Design review of a minibinder against a Methanothrix SdrD B-like domain-containing protein

The starting design is a 93-residue minibinder that rests its first and fifth helices against strands and loops of an SdrD B-like domain-containing protein from Methanothrix sp. Every structure described here, like every gain or loss in binding, is a computational estimate rather than a measurement.

Target sequence: ALNETVALNETAAEAEQGYTIEGVVFEDLDGNGVMNVNESGLANWTVNLEQSEGVVITSVNTAADGKFVFLNQLPGVYTIKEVLQAGWTLISPVDGKFTVEVINESVTHLEFANNQS

Starting binder sequence: DEELKELIIAELRVMQSFAKSKEQLEKLKEILEGKPGGEVIYEAALKVANGEEVDPEETYNKLAEVLKGKGKEAPIKALELIAKFMKALYLSQ

Predicted complex (target, then binder):
Amino acid sequence: ALNETVALNETAAEAEQGYTIEGVVFEDLDGNGVMNVNESGLANWTVNLEQSEGVVITSVNTAADGKFVFLNQLPGVYTIKEVLQAGWTLISPVDGKFTVEVINESVTHLEFANNQS
Amino acid sequence: DEELKELIIAELRVMQSFAKSKEQLEKLKEILEGKPGGEVIYEAALKVANGEEVDPEETYNKLAEVLKGKGKEAPIKALELIAKFMKALYLSQ
């Protein structure tokens, strides 16, 4: 089973009507803001999940392929922020964050594009 | 500030998605009682529950007017209040 699917099944069956927020942190070699087949995910990159103005709910580190997942989120408005590493430049999103509305479905394909400076 | 305004509008939008019936709202209105902006939030939810379309930006404008002079933390507290009420609506379904 896929990690995402297994986690959702266990959590949903036990207690929660929660949703998943997921995406990837990657090195954007050509500067177009989109993860191409030649572009690698960035492992061990910190991503914060925030609610309200600047209140961090939880943090995760990206996996070997650059993926991150926040499981079991109730509906609400969340801000997802990457923590830029030293020696790197933000490519997209411009301010290093996404603000999302979770209503009745999971949020996928949040992409943080970075390039070495 | 503009970022906080947009967050409040977004939270109102999400909250409105879960306002289903007057009965639901009456059970949960205590969350809003006595809170700055609570009446504005409740009125918006009630209109939606009655089948009206409500523009969350319009609700924000009413909220901002009520919160004038209530301190610089009042909009942040209102955002948290909306989120709390919204989660209660969701869990009550």

On the binder's helix 1, Glu3 and Arg13 form salt bridges with target Lys97 and Glu101 respectively, and Glu11 hydrogen-bonds to the backbone of target Val77. Ala10, Val14 and Phe18 together cover target Pro75, Val77, Glu101 and Ile103. On helix 5, Leu79 meets target Ser52, while Met86, Lys87 and Tyr90 gather around target Leu74 and Pro75.

Each candidate is made from, and compared with, the best design so far, called the template. Residues belong to the binder unless marked as the target's.

With Arg13→Lys, binding is expected to decrease relative to the template. Lysine keeps the salt bridge to target Glu101 and also packs against it, so no lost contact explains the decline. Arginine's broader charged group may pair better with the carboxylate. Arg13 stays.

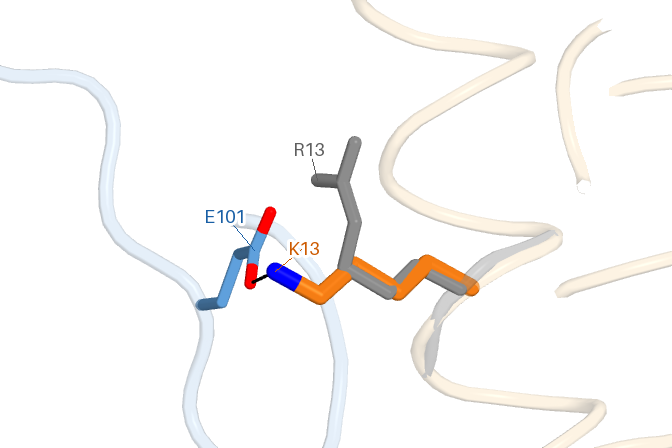
Arg13→Lys beside target Glu101, with the old side chain gray, the new one orange and the target blue. Each close-up shows one of several predicted models, with close polar atoms joined by dashes; the text counts only contacts that most of the models share.

On this prediction, Glu3→Ala with Glu11→Asp would make binding much weaker. The candidate has no reliable placement on the target. Alanine cannot form the salt bridge to target Lys97, and aspartate may be too short to reach target Val77, but the two effects cannot be separated. Neither edit is kept.

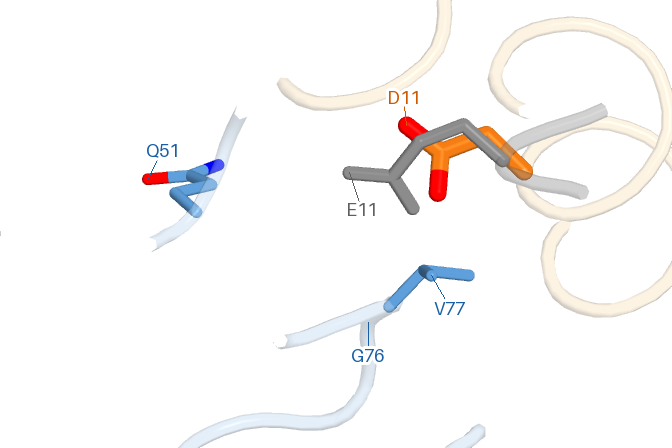
Glu11→Asp with target Gln51, Gly76 and Val77.

Bearing Glu11→Val and Val14→Ala, the binder is predicted to bind far less strongly. Its position becomes uncertain, and the pair is dropped. Valine lacks the polar tip that Glu11 offers target Val77, while alanine at 14 has less surface to lay against target Glu101 and Ile103. Either could matter.

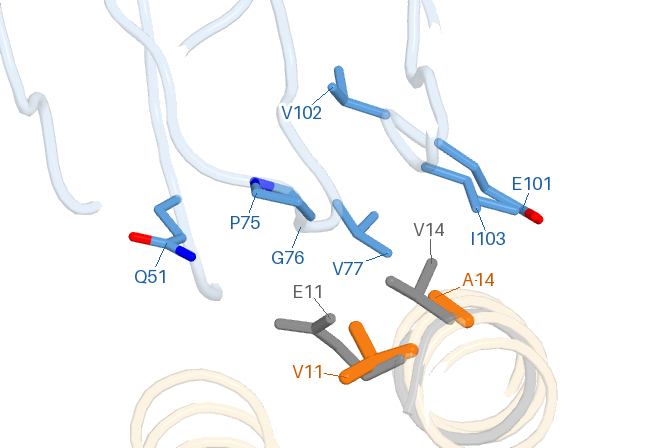
Glu11→Val and Val14→Ala overlaid on the template's pose, near target Val77, Glu101 and Ile103.

Introduce Ser17→Ile and Tyr90→Glu, and the prediction is a steep decline in binding. No dependable complex emerges, so the template stands. Ser17 only grazes target Ile103, whereas Tyr90 hydrogen-bonds to target Gln17 and lies against target Leu74 and Pro75. Trading that ring for a charge is a plausible cause, though it is not tested alone.

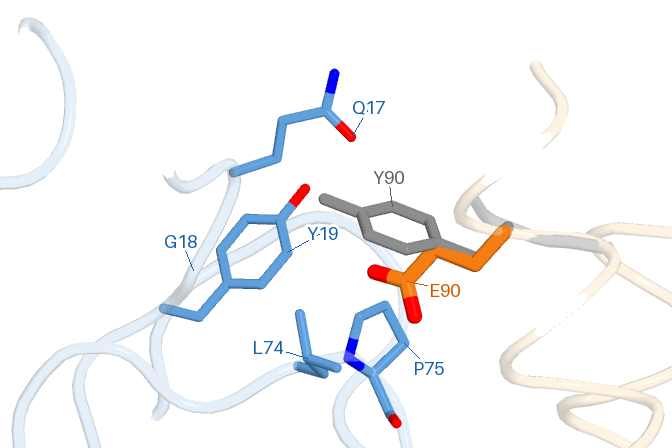
Tyr90→Glu overlaid on the template's pose, near target Gln17, Tyr19, Leu74 and Pro75.

Once Val14→His and Leu79→Tyr are made, binding is expected to fall sharply. Both put larger, more polar rings where aliphatic side chains touch the target, Val14 at target Glu101 and Ile103 and Leu79 at target Ser52. Crowding is possible, but there is no trustworthy pose to confirm it. Both are discarded.

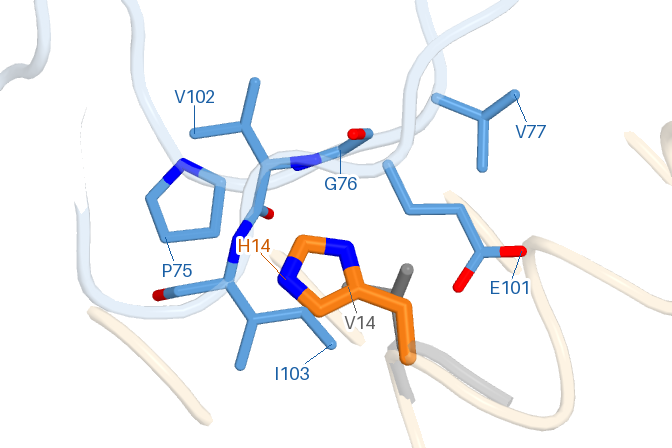
Val14→His overlaid on the template's pose, near target Val77, Glu101 and Ile103.

As modelled, Ser17→Glu with Ala78→Leu would make binding stronger. Glutamate lies against target Ile103, which serine hardly reaches. Position 78 has no consistent target contact before or after, so any benefit from leucine would presumably arise within the binder. Neither edit can take sole credit, and both enter the template.

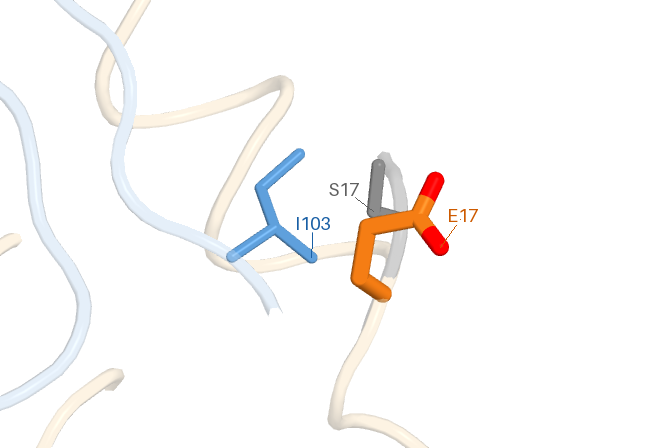
Ser17→Glu beside target Ile103.

Carrying Lys87→Glu and Leu91→Ala, the binder is predicted to hold the target much less strongly. In the template both residues touch target Leu74, and Lys87 hydrogen-bonds to the backbone of target Pro75. Glutamate's side chain cannot donate that bond, and alanine offers less nonpolar cover, which may explain why no clear binding pose is found. The pair is set aside.

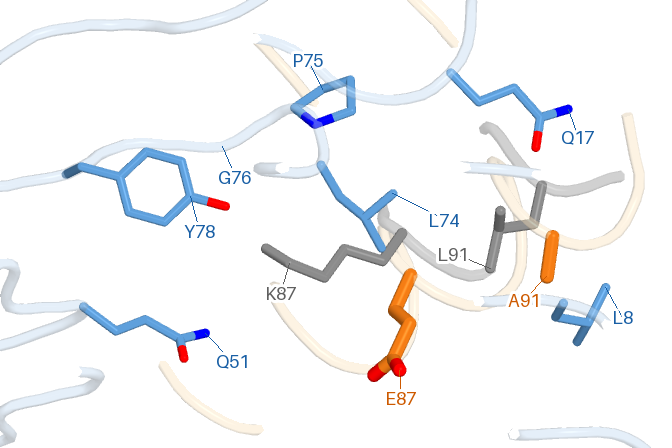
Lys87→Glu and Leu91→Ala overlaid on the template's pose, near target Leu74, Pro75 and Gly76.

Make the edit Glu17→Lys and the computed result is an improvement in binding. Both side chains rest on target Ile103, so the contacts do not explain the gain. Lysine's longer hydrocarbon stretch may suit isoleucine better, or its charge may suit this acidic target. Lys17 joins the template.

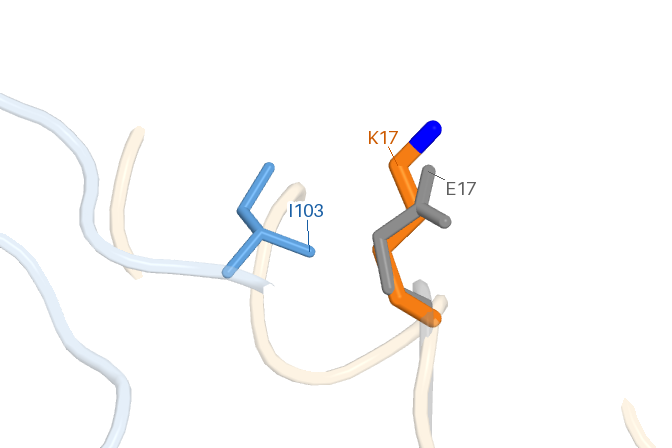
Glu17→Lys beside target Ile103.

With Met86→Phe and Lys87→Arg, binding is expected to drop far below the template's. Met86 fits against target Pro75 and Gly76, next to the backbone hydrogen bond made by Lys87. Both replacements are bulkier and may disturb that fit, although the candidate cannot be placed with confidence. Neither is retained.

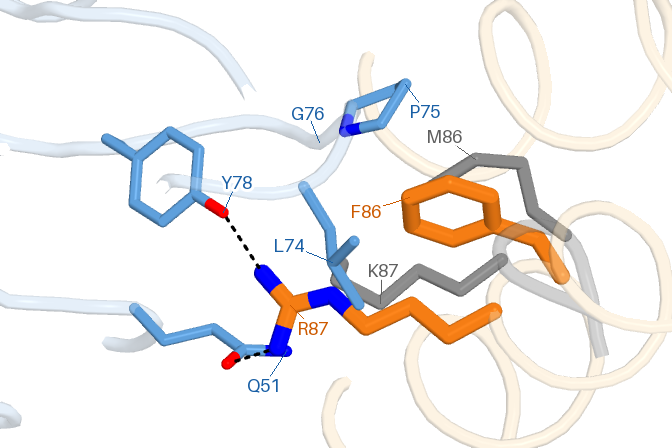
Met86→Phe and Lys87→Arg with target Leu74, Pro75, Gly76 and Tyr78.

On this prediction, Met86→Phe alone would make binding much weaker. Again there is no reliable pose, so phenylalanine is enough to do the damage with Lys87 intact. A rigid ring probably adapts less well than methionine to the backbone at target Pro75 and Gly76. The template is unchanged.

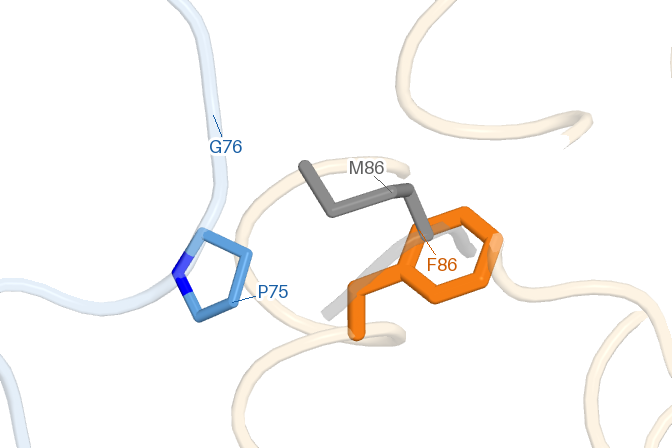
Met86→Phe beside target Pro75 and Gly76.

Bearing Glu3→Met and Phe18→Val, the binder is predicted to bind far less strongly. Methionine removes a like-charge encounter with target Glu53 but gives up the salt bridge to target Lys97. Val18 still touches target Pro75, and Val14 gains contact with target Pro75 and Gly76, yet Glu11 and Lys87 both lose their hydrogen bonds to the target backbone. The disturbance seems to spread beyond the edited sites, and the pair is dropped.

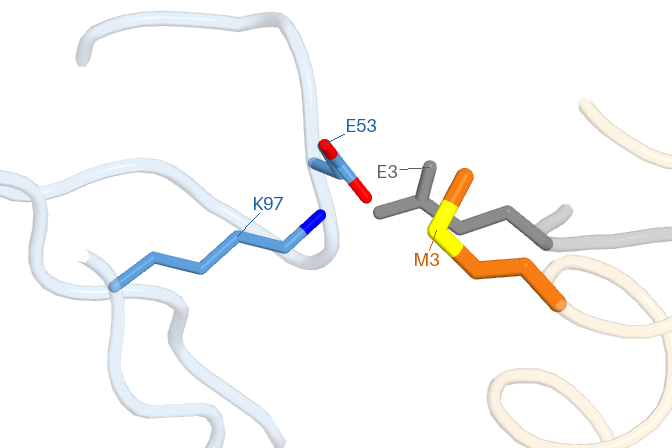
Glu3→Met with target Glu53 and Lys97.

Introduce Leu4→Ala and Leu7→Met, and modelled binding declines. Met7 keeps leucine's contact with target Ser52 and adds target Val77, while position 4 has no lasting target contact in either form. These contacts do not account for the loss, though Leu4 might support the binder's own fold. Both leucines stay.

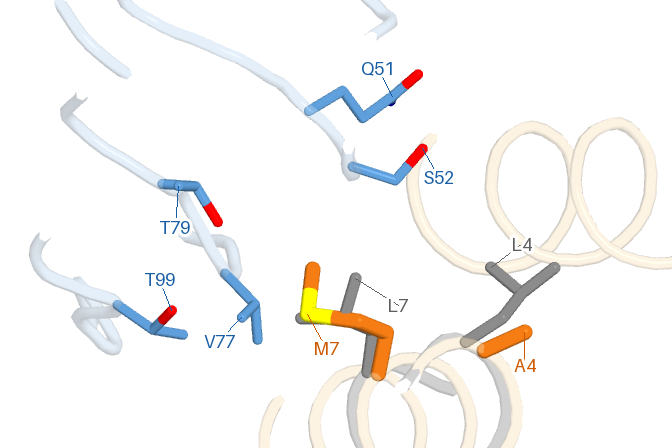
Leu4→Ala and Leu7→Met with target Gln51, Ser52, Val77, Thr79 and Thr99.

Once Glu11→Ile is made, binding is expected to decrease greatly. The binder has no well-defined position on the target. Glutamate both packs against target Val77 and bonds to its backbone, and a branched, nonpolar side chain apparently cannot stand in for it, even beside a valine. Glu11 stays.

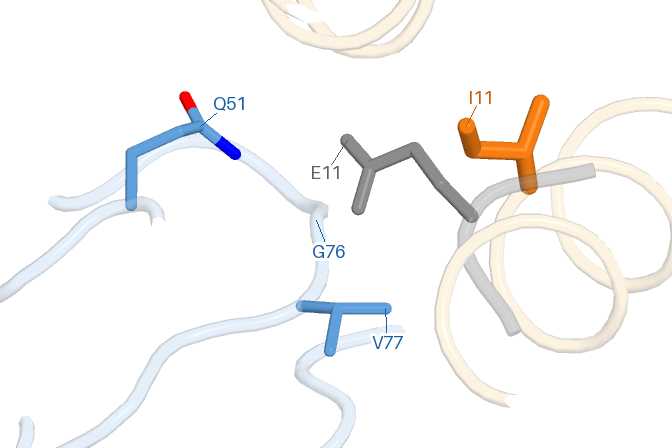
Glu11→Ile overlaid on the template's pose, near target Gln51, Gly76 and Val77.

As computed, the binder edits Pro75→Leu and Met86→Leu would make binding stronger. Leu86 keeps the contacts with target Pro75 and Gly76. Elsewhere, Glu80 now meets target Gln51, and Glu11 loses its hydrogen bond to target Val77. Binder position 75 has no persistent target contact either way. Removing proline may steady helix 5, or Leu86 may fit more snugly, but the effects are not isolated. Both edits pass into the template.

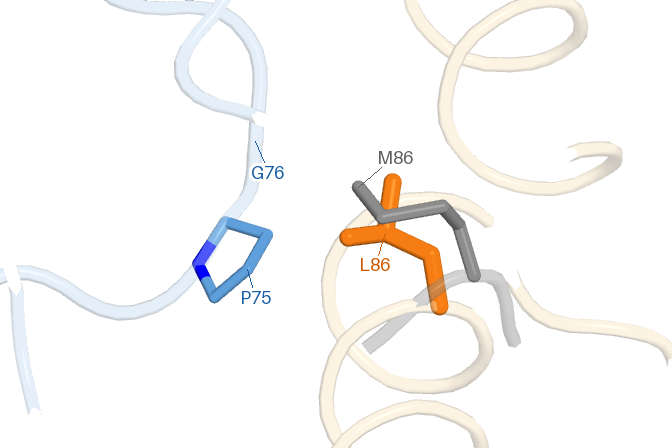
Met86→Leu beside target Pro75 and Gly76.

Carrying Leu86→Phe and Lys87→Arg, the binder is predicted to bind much more weakly. As on the earlier template, these two residues yield no credible complex. Extra bulk around target Leu74, Pro75 and Gly76 remains a reasonable explanation, and the candidate is set aside.

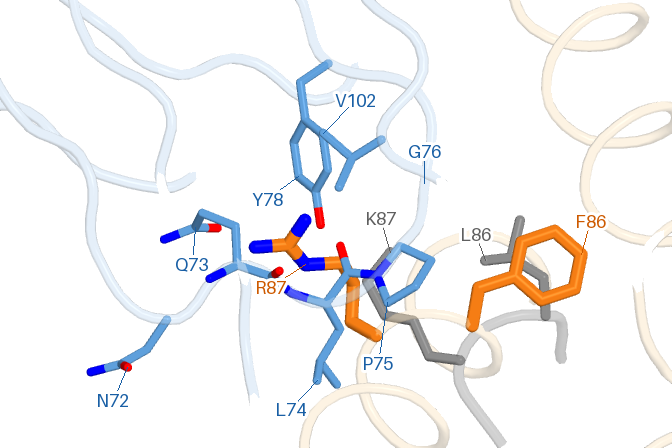
Leu86→Phe and Lys87→Arg overlaid on the template's pose, near target Leu74, Pro75 and Gly76.

Introduce Glu11→Tyr and the result is a large predicted decline in binding. Tyrosine keeps contact with target Val77, regains the bond to its backbone and reaches target Gly76, while Leu7 also picks up target Val77. On helix 5, however, Glu80 parts from target Gln51, Leu86 from target Gly76, and Lys87 loses its bond to target Pro75. The ring seems to gain its contacts at that helix's expense, and it is not kept.

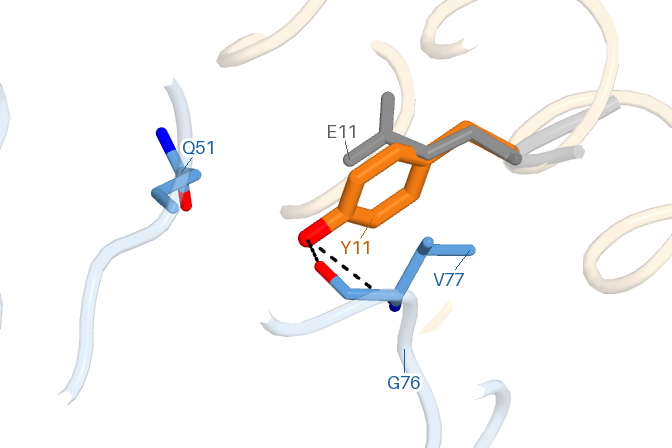
Glu11→Tyr with target Gln51, Gly76 and Val77.

With Glu11→Ala, binding is expected to fall steeply. No reliable pose remains, although Glu11 in this template only packs against target Val77. Since a small side chain fares badly too, crowding cannot be the whole story here. Glutamate's combination of reach and charge may be what matters, and it stays.

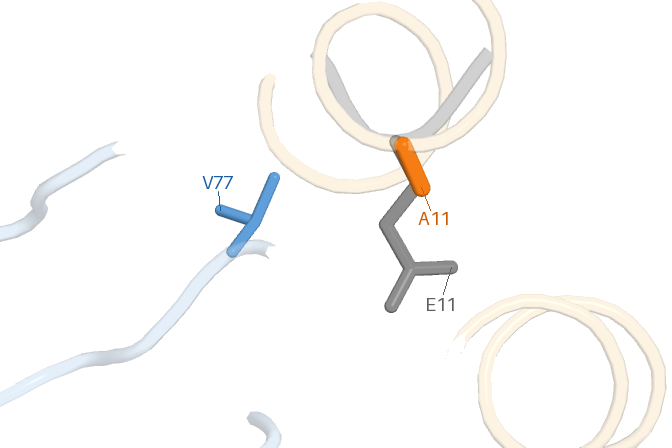
Glu11→Ala overlaid on the template's pose, beside target Val77.

On this prediction, Leu86→Arg would make binding far weaker. The candidate's placement is uncertain. A long, charged side chain is probably hard to accommodate where leucine covers target Pro75 and Gly76, which offer no opposite charge. Leu86 is retained.

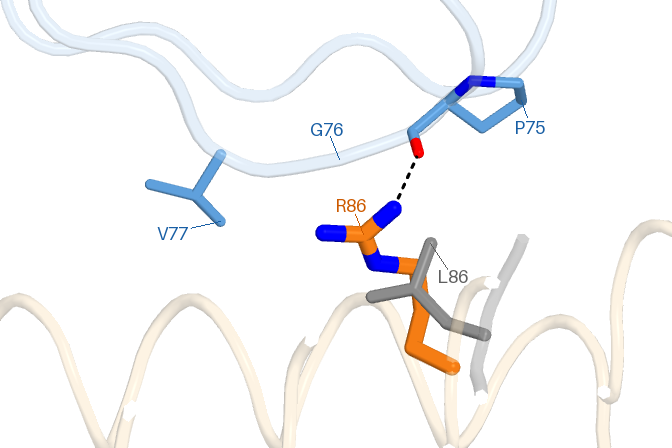
Leu86→Arg with target Pro75, Gly76 and Val77.

Bearing Leu78→Ala and Leu86→Phe, the binder is predicted to bind much less strongly. Position 78 still makes no regular target contact. Phe86 does touch target Pro75 and Gly76, but the binder shifts: Val14 trades target Ile103 for target Val77, and Leu79 and Glu80 both leave target Gln51. This fits the idea that the ring displaces the binder, though Ala78 may contribute. Neither edit is kept.

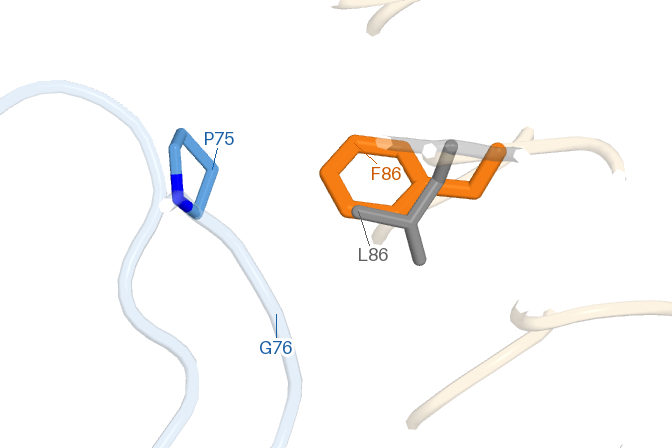
Leu86→Phe beside target Pro75 and Gly76.

The best design overall differs from the start by Ser17→Lys, Pro75→Leu, Ala78→Leu and Met86→Leu. It is predicted to bind far better than the starting design, and its interface is modelled with confidence.

Final binder sequence: DEELKELIIAELRVMQKFAKSKEQLEKLKEILEGKPGGEVIYEAALKVANGEEVDPEETYNKLAEVLKGKGKEALIKLLELIAKFLKALYLSQ

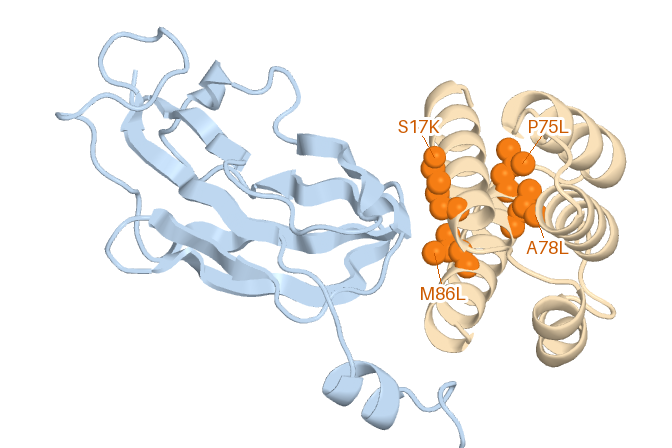
The whole final complex, with the target pale blue, the binder pale orange and the side chains that differ from the start as orange spheres.

The predictions favor a binder that closely surrounds target Leu74, Pro75, Gly76 and Val77. On helix 5, that means a medium-sized aliphatic side chain such as leucine at 86, lysine at 87 to bond to the backbone of target Pro75, and Tyr90 and Leu91 over target Leu74. Leu79 and Glu80 extend the interface to target Gln51. Leucines at binder positions 75 and 78 accompany predicted gains without steady target contact. Of these positions, only 86 is tested alone.

On helix 1, they favor glutamate at 11 against target Val77, arginine over lysine at 13 for target Glu101, and lysine at 17 along target Ile103. Ala10, Val14 and Phe18 supply nonpolar packing and Glu3 pairs with target Lys97, though their individual worth is unresolved. The clearest things to avoid are an aromatic ring or a positive charge at 86 and replacement of Glu11, whether by a small, branched or aromatic side chain. Added local contacts are no assurance of better predicted binding, which appears to depend on both helices staying seated together.